The target is a bacterial phage tail protein: MGVIGTFGTLPFVCSSAFVLTFDGLSRELSVRWAQHDVIGAKPVMEYIGPDLASISMTIRFDSTLGLAPLLGLKKLKGMLEDGTARALIIGGEYFGRFIMESVSEERRHHTGFGVCQVAEAKISLKECGGTSLWHELQSLL

Our starting design is a 79-residue minibinder: HHHRFTKRELRERIRVMRRAMKNLEIVPTLDKDGRMVYFAEVHDPSKPDTNEALIEKGASPEEAINKLRAFLDAAEAAL

The predicted pose of the binder on its target:
């Protein structure tokens, strides 16, 4: 059994008892530039600075793998609505602190009683930037 | 705006974070080689609406915690 990562209190787990993993993690990094037009010449680009990173991933809640899909979706909705930045850790790598911007859910494979057996959630995360106390302390070191 | 904190304010925040170390969180996880690694995180309890936290990685919970303490010690000494 092993926890292969976390997003705050949401663990990513692969074990014989249950599986909660993600698929399709993508990370978009960008920087900001300003374009200045020059008469009779190609424009000049001014580097402004790095932009906040974006991450998206698809999380699967599968009752056949020991998960309650509706409870998993409810947890994601709560994380979305509380607006708290959380640490993202995957495979022993700390990606930074992110807020959840959106959740797009899809429910699949219902029982004869209408109970959802599988749900997928595409979540979008945005890096939480800004000057912090710890950033100022690190600049002294 | 990068230097909006006074030295007195920085010392106070370090004291708060040292106290918050009693409620630190340990996140055990597997790295890409299947080895167990530990993250120790301390969140500033007086600033719940900010995303300020100190986090360190170690091969054991003790190592991660020691790195957090070492950071606070070094930051205080630099003031």
């Amino acid at each position: 059994m092993g926890v292969i990562g976390t997003f705050g209190t949401l663990p990513f787990v692969c074990s014989s008892a249950f599986v909660l993993t993600f698929d399709g993690l993508s990370r978009e990094l960008s920087v900001r530039w300003a374009q200045h037009d020059v008469i009779g010449a190609k424009p000049v680009m001014e580097y402004i600075g790095p932009d906040l990173a974006s991450i998206s991933m698809t999380i699967r809640f599968d009752s056949t793998l020991g998960l309650a899909p509706l409870l998993g979706l409810k947890k994601l909705k709560g994380m979305l609505e509380d607006g708290t930045a959380r640490a993202l850790i995957i495979g022993g790598e700390y990606f930074g602190r992110f807020i959840m911007e959106s959740v797009s859910e899809e429910r699949r494979h219902h029982t004869g009683f209408g109970v959802c057996q599988v749900a997928e959630a595409k979540i979008s995360l945005k890096e939480c930037g800004g000057t912090s106390l710890w950033h100022e302390l690190q600049s002294l070191l | 705006h990068h230097h909006r904190f006074t030295k007195r304010e920085l010392r106070e925040r370090i004291r708060v974070m040292r106290r918050a170390m009693k409620n630190l969180e340990i996140v055990p996880t597997l790295d890409k080689d299947g080895r167990m690694v530990y993250f120790a995180e301390v969140h500033d309890p007086s600033k719940p609406d900010t995303n300020e936290a100190l986090i360190e990685k170690g091969a054991s919970p003790e190592e991660a915690i020691n790195k957090l303490r070492a950071f606070l010690d070094a930051a205080e000494a630099a003031l």

Let's look at the site. A target helix presents the hydrophobic L133, W134, L137 and L140, mostly to the binder's two helices. Nearby, the binder's strands and loops meet target I89, Y94 and R97, along with the backbone at target G91 and G92.

The structures and effects here all come from comparing computed models, and none is measured. Mutations are always in the binder, and each variant is built on and compared with the reference, our best design so far.

We begin with K57T+A75L. K57, on strand 3, hydrogen-bonds to the backbone of target G92, and A75, on helix 2, rests against target L137. The variant is predicted to bind less tightly than the reference. It cannot be placed reliably, but threonine may be too short to reach that backbone, or leucine too bulky.

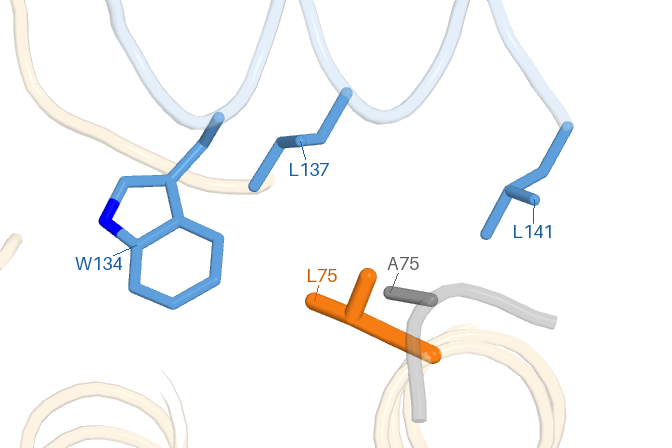
A75L near target W134, L137 and L141, with the old side chain gray, the new one orange and the target blue. Only one of the repeated predictions is pictured each time, with dashes for its possible hydrogen bonds; the description keeps to bonds found in a majority of the models.

Next is N51Q+E52K, in a loop. N51 contacts target A85, R97 and C128, while E52 lies against target S132 and L133. Here the pair keeps predicted binding steady. Q51 retains just its backbone bond to target R97 and K52 only grazes the surface, suggesting that the lost contacts contribute little.

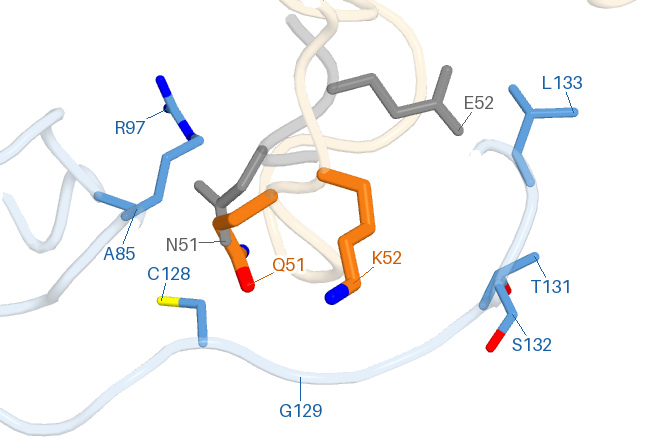
N51Q+E52K near target A85, R97, C128 and L133.

F5Y+E52K repeats that charge reversal and alters loop residue F5, which touches target L133 and E136. The modelled outcome is a complex of unchanged stability. Y5 keeps target E136 and K52 meets target L133, so each may preserve enough of its old role.

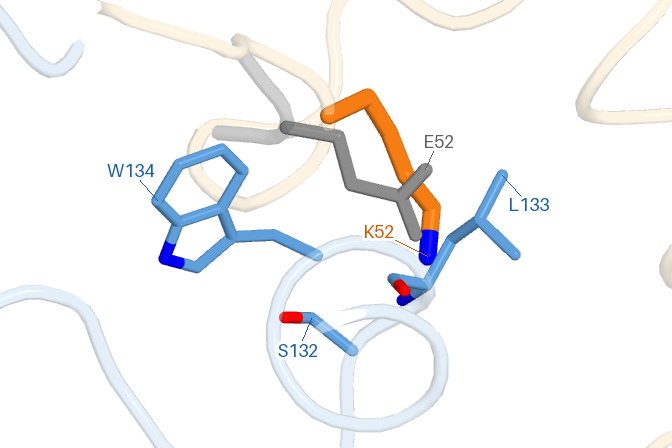
E52K near target S132, L133 and W134.

D31Q+E52V removes two negative charges, E52 and strand 1's D31, which brushes target G91 and G92. After these mutations, the binder is expected to lose affinity. No dependable arrangement emerges, so contacts cannot tell us why.

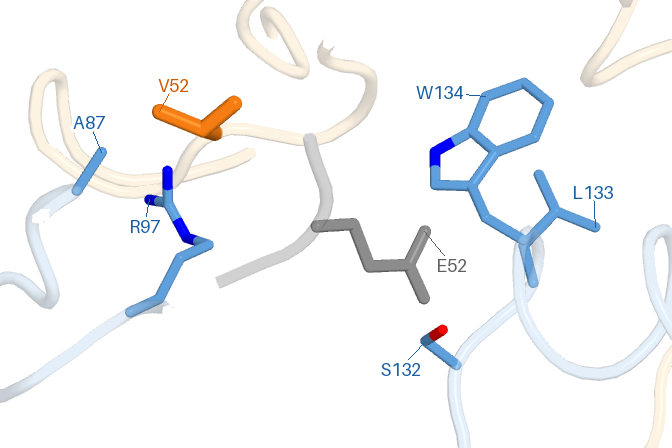
E52V, overlaid on the earlier pose, near target R97, S132 and L133.

Now take H2Q+D31I+A53L+L72M. The old residues make only glancing contacts, respectively near target E136, G91, R97 and W134. With this variant, the binder is predicted to hold the target as before. I31 settles on target G91 and L53 on target Y94 and R97, but binder T29 loses its hydrogen bonds, perhaps cancelling the gain.

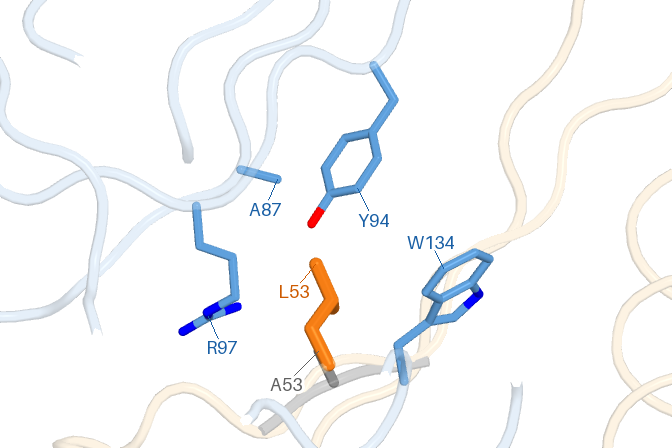
A53L near target A87, Y94 and R97.

M17T+L72E changes one residue in each helix, with M17 leaning on target W134 and L72 skimming it. Under this variant, the computed interaction is unaffected. T17 hydrogen-bonds to that tryptophan and binder R13 gains a salt bridge to target E136, so polar contacts may make up for the methionine's packing.

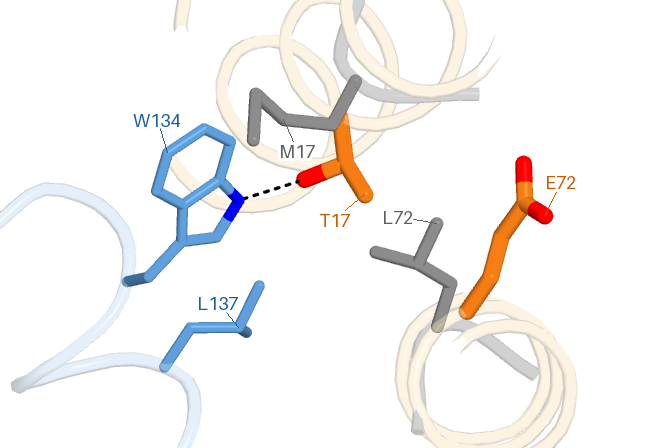
M17T+L72E near target W134 and L137, with the old binder superimposed.

Consider T29L+K47E+N51D+I55A. T29 bonds to the backbone of target V3, I4 and G5, and N51 to that of target A85. I55 covers target Y94, and K47 has no lasting partner. This complex is predicted to hold together far less tightly than the reference. Its geometry is uncertain, though losing threonine's hydroxyl and isoleucine's bulk could loosen two patches at once.

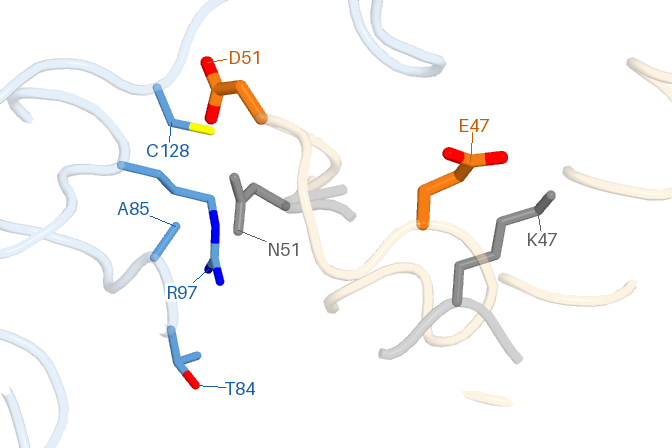
K47E+N51D near target A85, R97 and C128.

In L10F+R13Y+K32R+V37I, helix 1 residues L10 and R13 both start against target L133, while K32 bonds to target G91 and V37 grazes target G92. Here the mutations leave modelled binding level. The aromatic rings reach more of the target helix, and R32 and I37 add packing. More contact need not mean a better design.

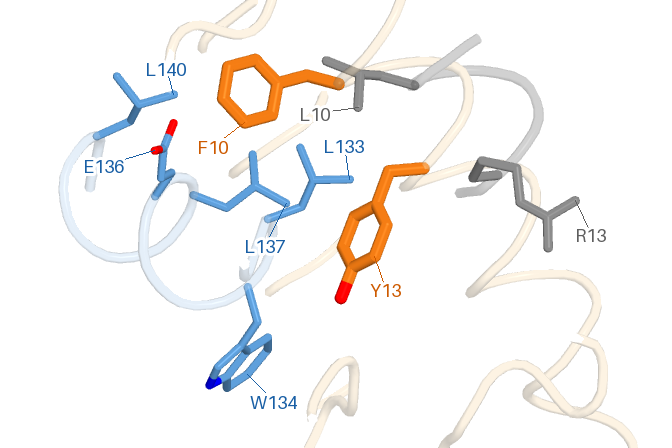
L10F+R13Y near target L133, W134, L137 and L140.

We come to D31E+D49N. D31 lightly touches target G91 and G92, and loop residue D49 has no consistent contact. The predicted outcome is a more stable complex, and this becomes the reference. N49 bonds to the backbone of target G83 and A85, while binder T29 and K32 give up hydrogen bonds. An amide can donate to backbone carbonyls where a carboxylate cannot, a plausible explanation, though neither mutation is tested alone.

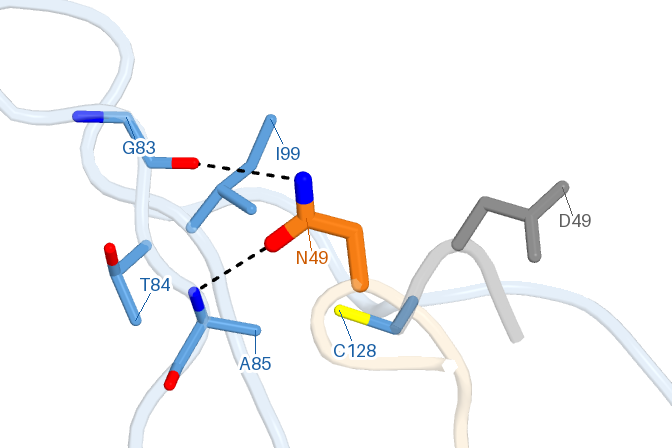
D49N near target G83, T84 and A85, with the old binder superimposed.

V27I+E31D enlarges V27, which sits on strand 1 against target T6 and I89, and restores aspartate beside target G91. Afterward, the binder shows a gain in predicted affinity, and we carry both forward. I27 keeps the same partners, and binder T29 and K32 recover bonds to target V3 and G91. Either mutation might seat the strand better.

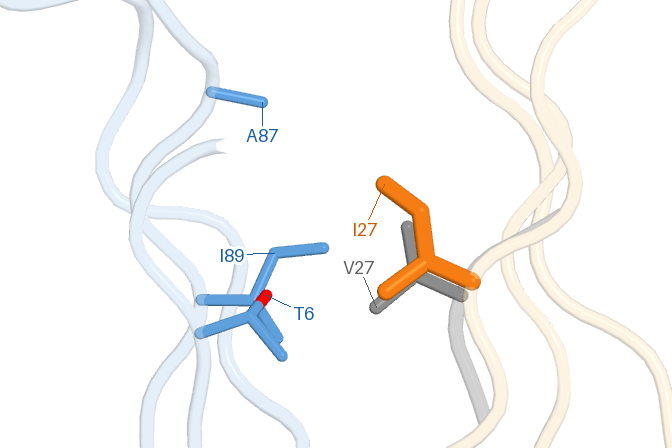
V27I near target T6, A87 and I89.

R4E+F71E replaces loop residue R4, now salt-bridged to target E136, and helix 2's F71, nestled among target W134, L137, Q138 and L141. With both glutamates in place, the binder is expected to bind much as before. The bridge goes, but E71 hydrogen-bonds to target W134 and binder N51 gains bonds to the target backbone, which may compensate.

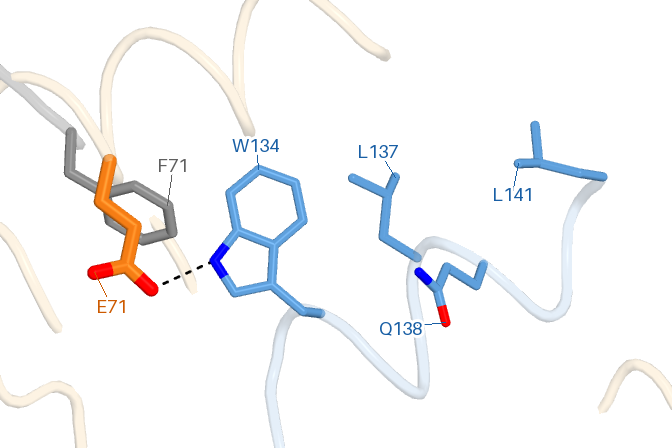
F71E near target W134, L137, Q138 and L141.

H43V+L54V puts valines on strands 2 and 3, where H43 touches target R97 and L54 touches target L133, W134 and L137. Under this variant, the modelled interaction is favored, giving us a new reference. V43 still meets target R97, while V54 keeps only target W134. The contacts don't explain the gain, though valine's preference for strands might.

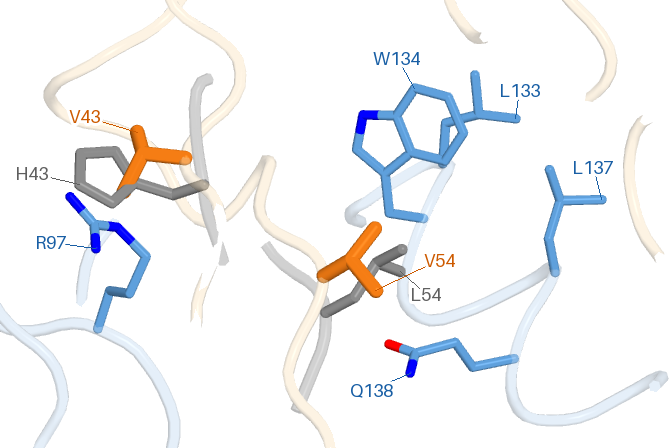
H43V+L54V near target R97, L133, W134 and L137.

D44N+T50S alters a loop where D44 has no regular target partner and T50 bonds through its backbone to target R97. The variant is predicted to bind as tightly as the reference. S50 keeps that bond, presumably because it doesn't require threonine's methyl group, and N44 remains unengaged.

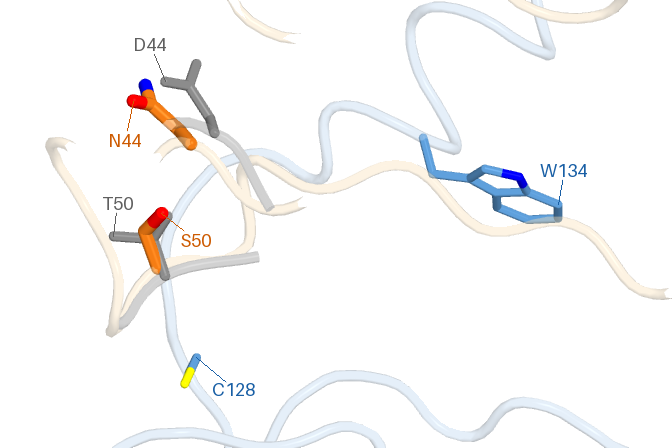
D44N+T50S with target C128 and W134.

For R4H+E52D, both old residues now just brush target T131, and E52 also target L133. Here the mutations hold computed binding steady. H4 grazes target E136 and D52 bonds to the backbone of target L133, perhaps gaining little over a bond to water.

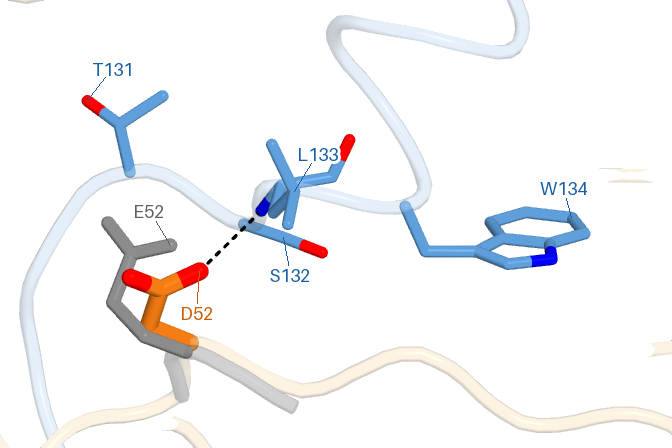
E52D near target T131, S132 and L133.

T50E+V54S changes T50, backbone-bonded to target R97, and V54, which rests on target W134. The outcome is a predicted destabilization of the complex. E50 preserves the bond, but S54 loses touch with the target. That suggests position 54 needs a hydrophobic side chain, although the added charge could also matter.

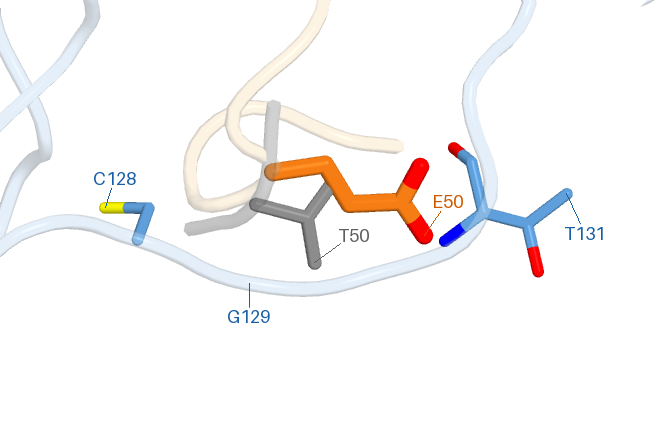
T50E near target C128, G129 and T131.

Now consider D31E+F39R+E56D+F71K. F39, on strand 2, covers target I89 and G92, F71 lies along the target helix, and D31 and E56 make little or no contact. After these mutations, we see a large loss in predicted affinity. No trustworthy placement is found. Since position 71 has tolerated glutamate, arginine against hydrophobic target I89 is a reasonable suspect, but the lysine may hurt too.

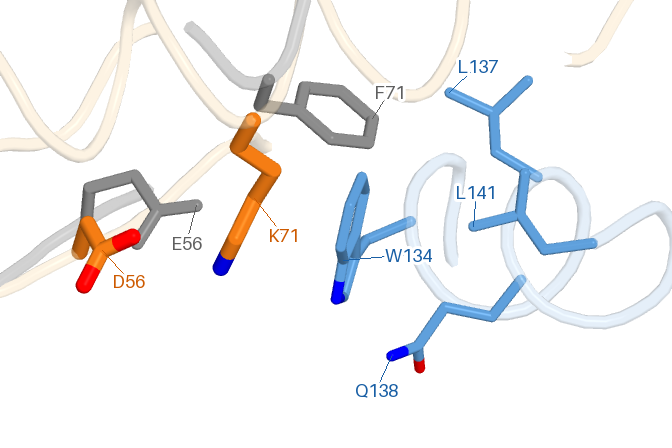
E56D+F71K near target W134, L137, Q138 and L141.

E52P+K57P replaces E52, loosely beside target L133, and K57, bonded to target G92. Once both prolines are in, the binder is predicted to hold the target far more loosely. P52 meets target R97, and P57 has no steady partner. Proline lacks a backbone amide hydrogen, so besides removing lysine's bond it may disrupt strand 3.

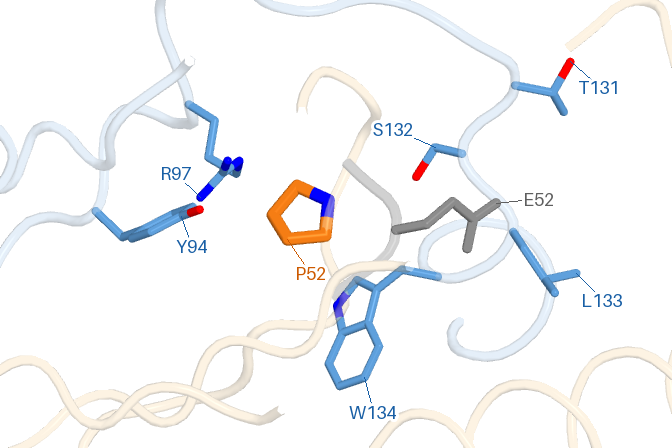
E52P near target R97, T131 and L133.

R4H+K32Y+D44N+T50S changes loop residues only. R4 grazes target T131, D44 is unengaged, and the backbones of K32 and T50 bond to target G91 and R97 respectively. Under this variant, the computed interaction is favored, and it becomes the reference. Y32 keeps its bond and adds packing against target V3, while H4 hydrogen-bonds to target E136. The other three mutations have appeared in neutral variants, which points toward K32Y without isolating it.

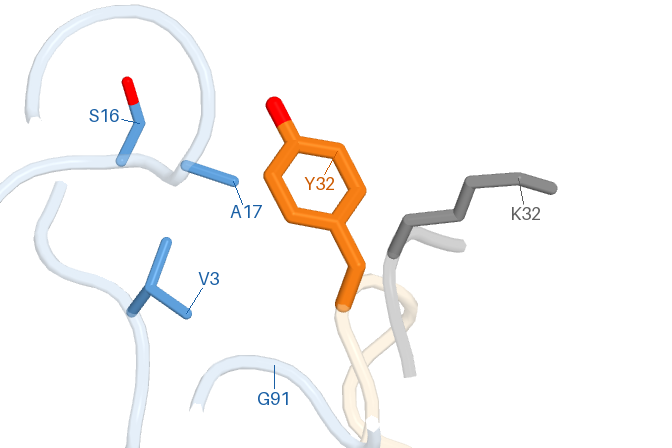
K32Y near target V3, A17 and G91.

In E52H+E56P, loop residue E52 and strand 3's E56 start out skimming target L133 and W134 respectively. The variant is predicted to bind far less tightly than the reference. H52 hardly reaches target T131, P56 makes no lasting contact, and binder Y32 leaves target V3. With so little direct contact to lose, a proline-distorted strand seems a likely cause.

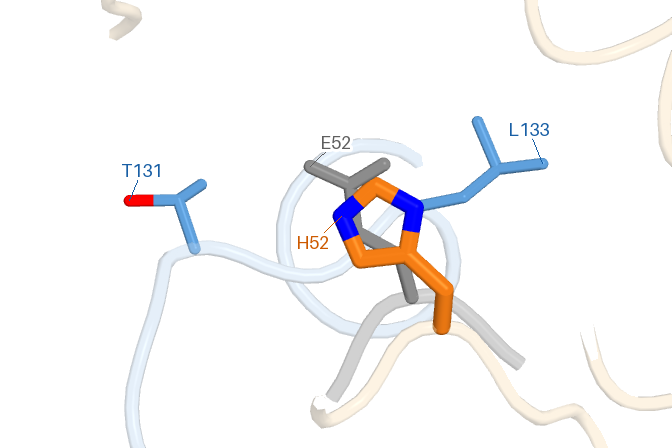
E52H near target T131 and L133.

The best design carries R4H+V27I+K32Y+H43V+D44N+D49N+T50S+L54V. Its interface is modelled with confidence, and it is predicted to bind far better than the start. Here is its sequence: HHHHFTKRELRERIRVMRRAMKNLEIIPTLDYDGRMVYFAEVVNPSKPNSNEAVIEKGASPEEAINKLRAFLDAAEAAL

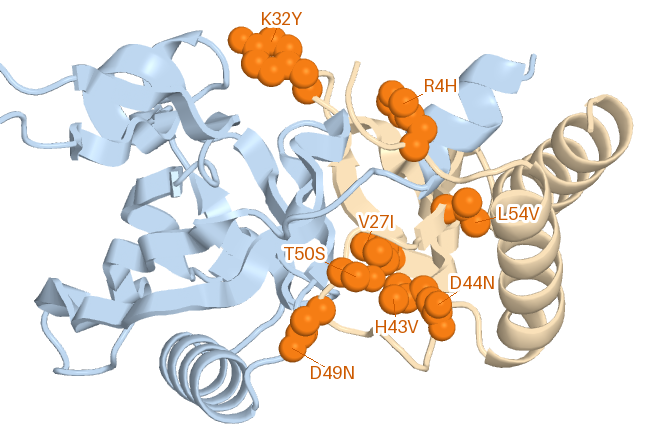
The final complex, with the target pale blue, the binder pale orange and side chains that differ from the start as orange spheres.

So what does this target want? The predictions favor a mostly hydrophobic face against its helix, supplied by binder F5, L10, I14, M17 and F71, although positions 17 and 71 accept polar residues that bond to target W134. They also favor hydrophobic cover for target I89 and Y94, from binder I27, F39 and I55. Valines at binder positions 43 and 54, and a tyrosine at 32 beside target V3, belong to favored combinations.

For polar contacts, the models favor an amide at binder position 49 and a lysine at 57, both reaching target backbone, while binder E41 and the following loop hold target R97. They argue against prolines in strand 3 and, more tentatively because these mutations come with others, against serine at binder position 54, arginine at 39, or stripping away the contacts of binder T29 and I55.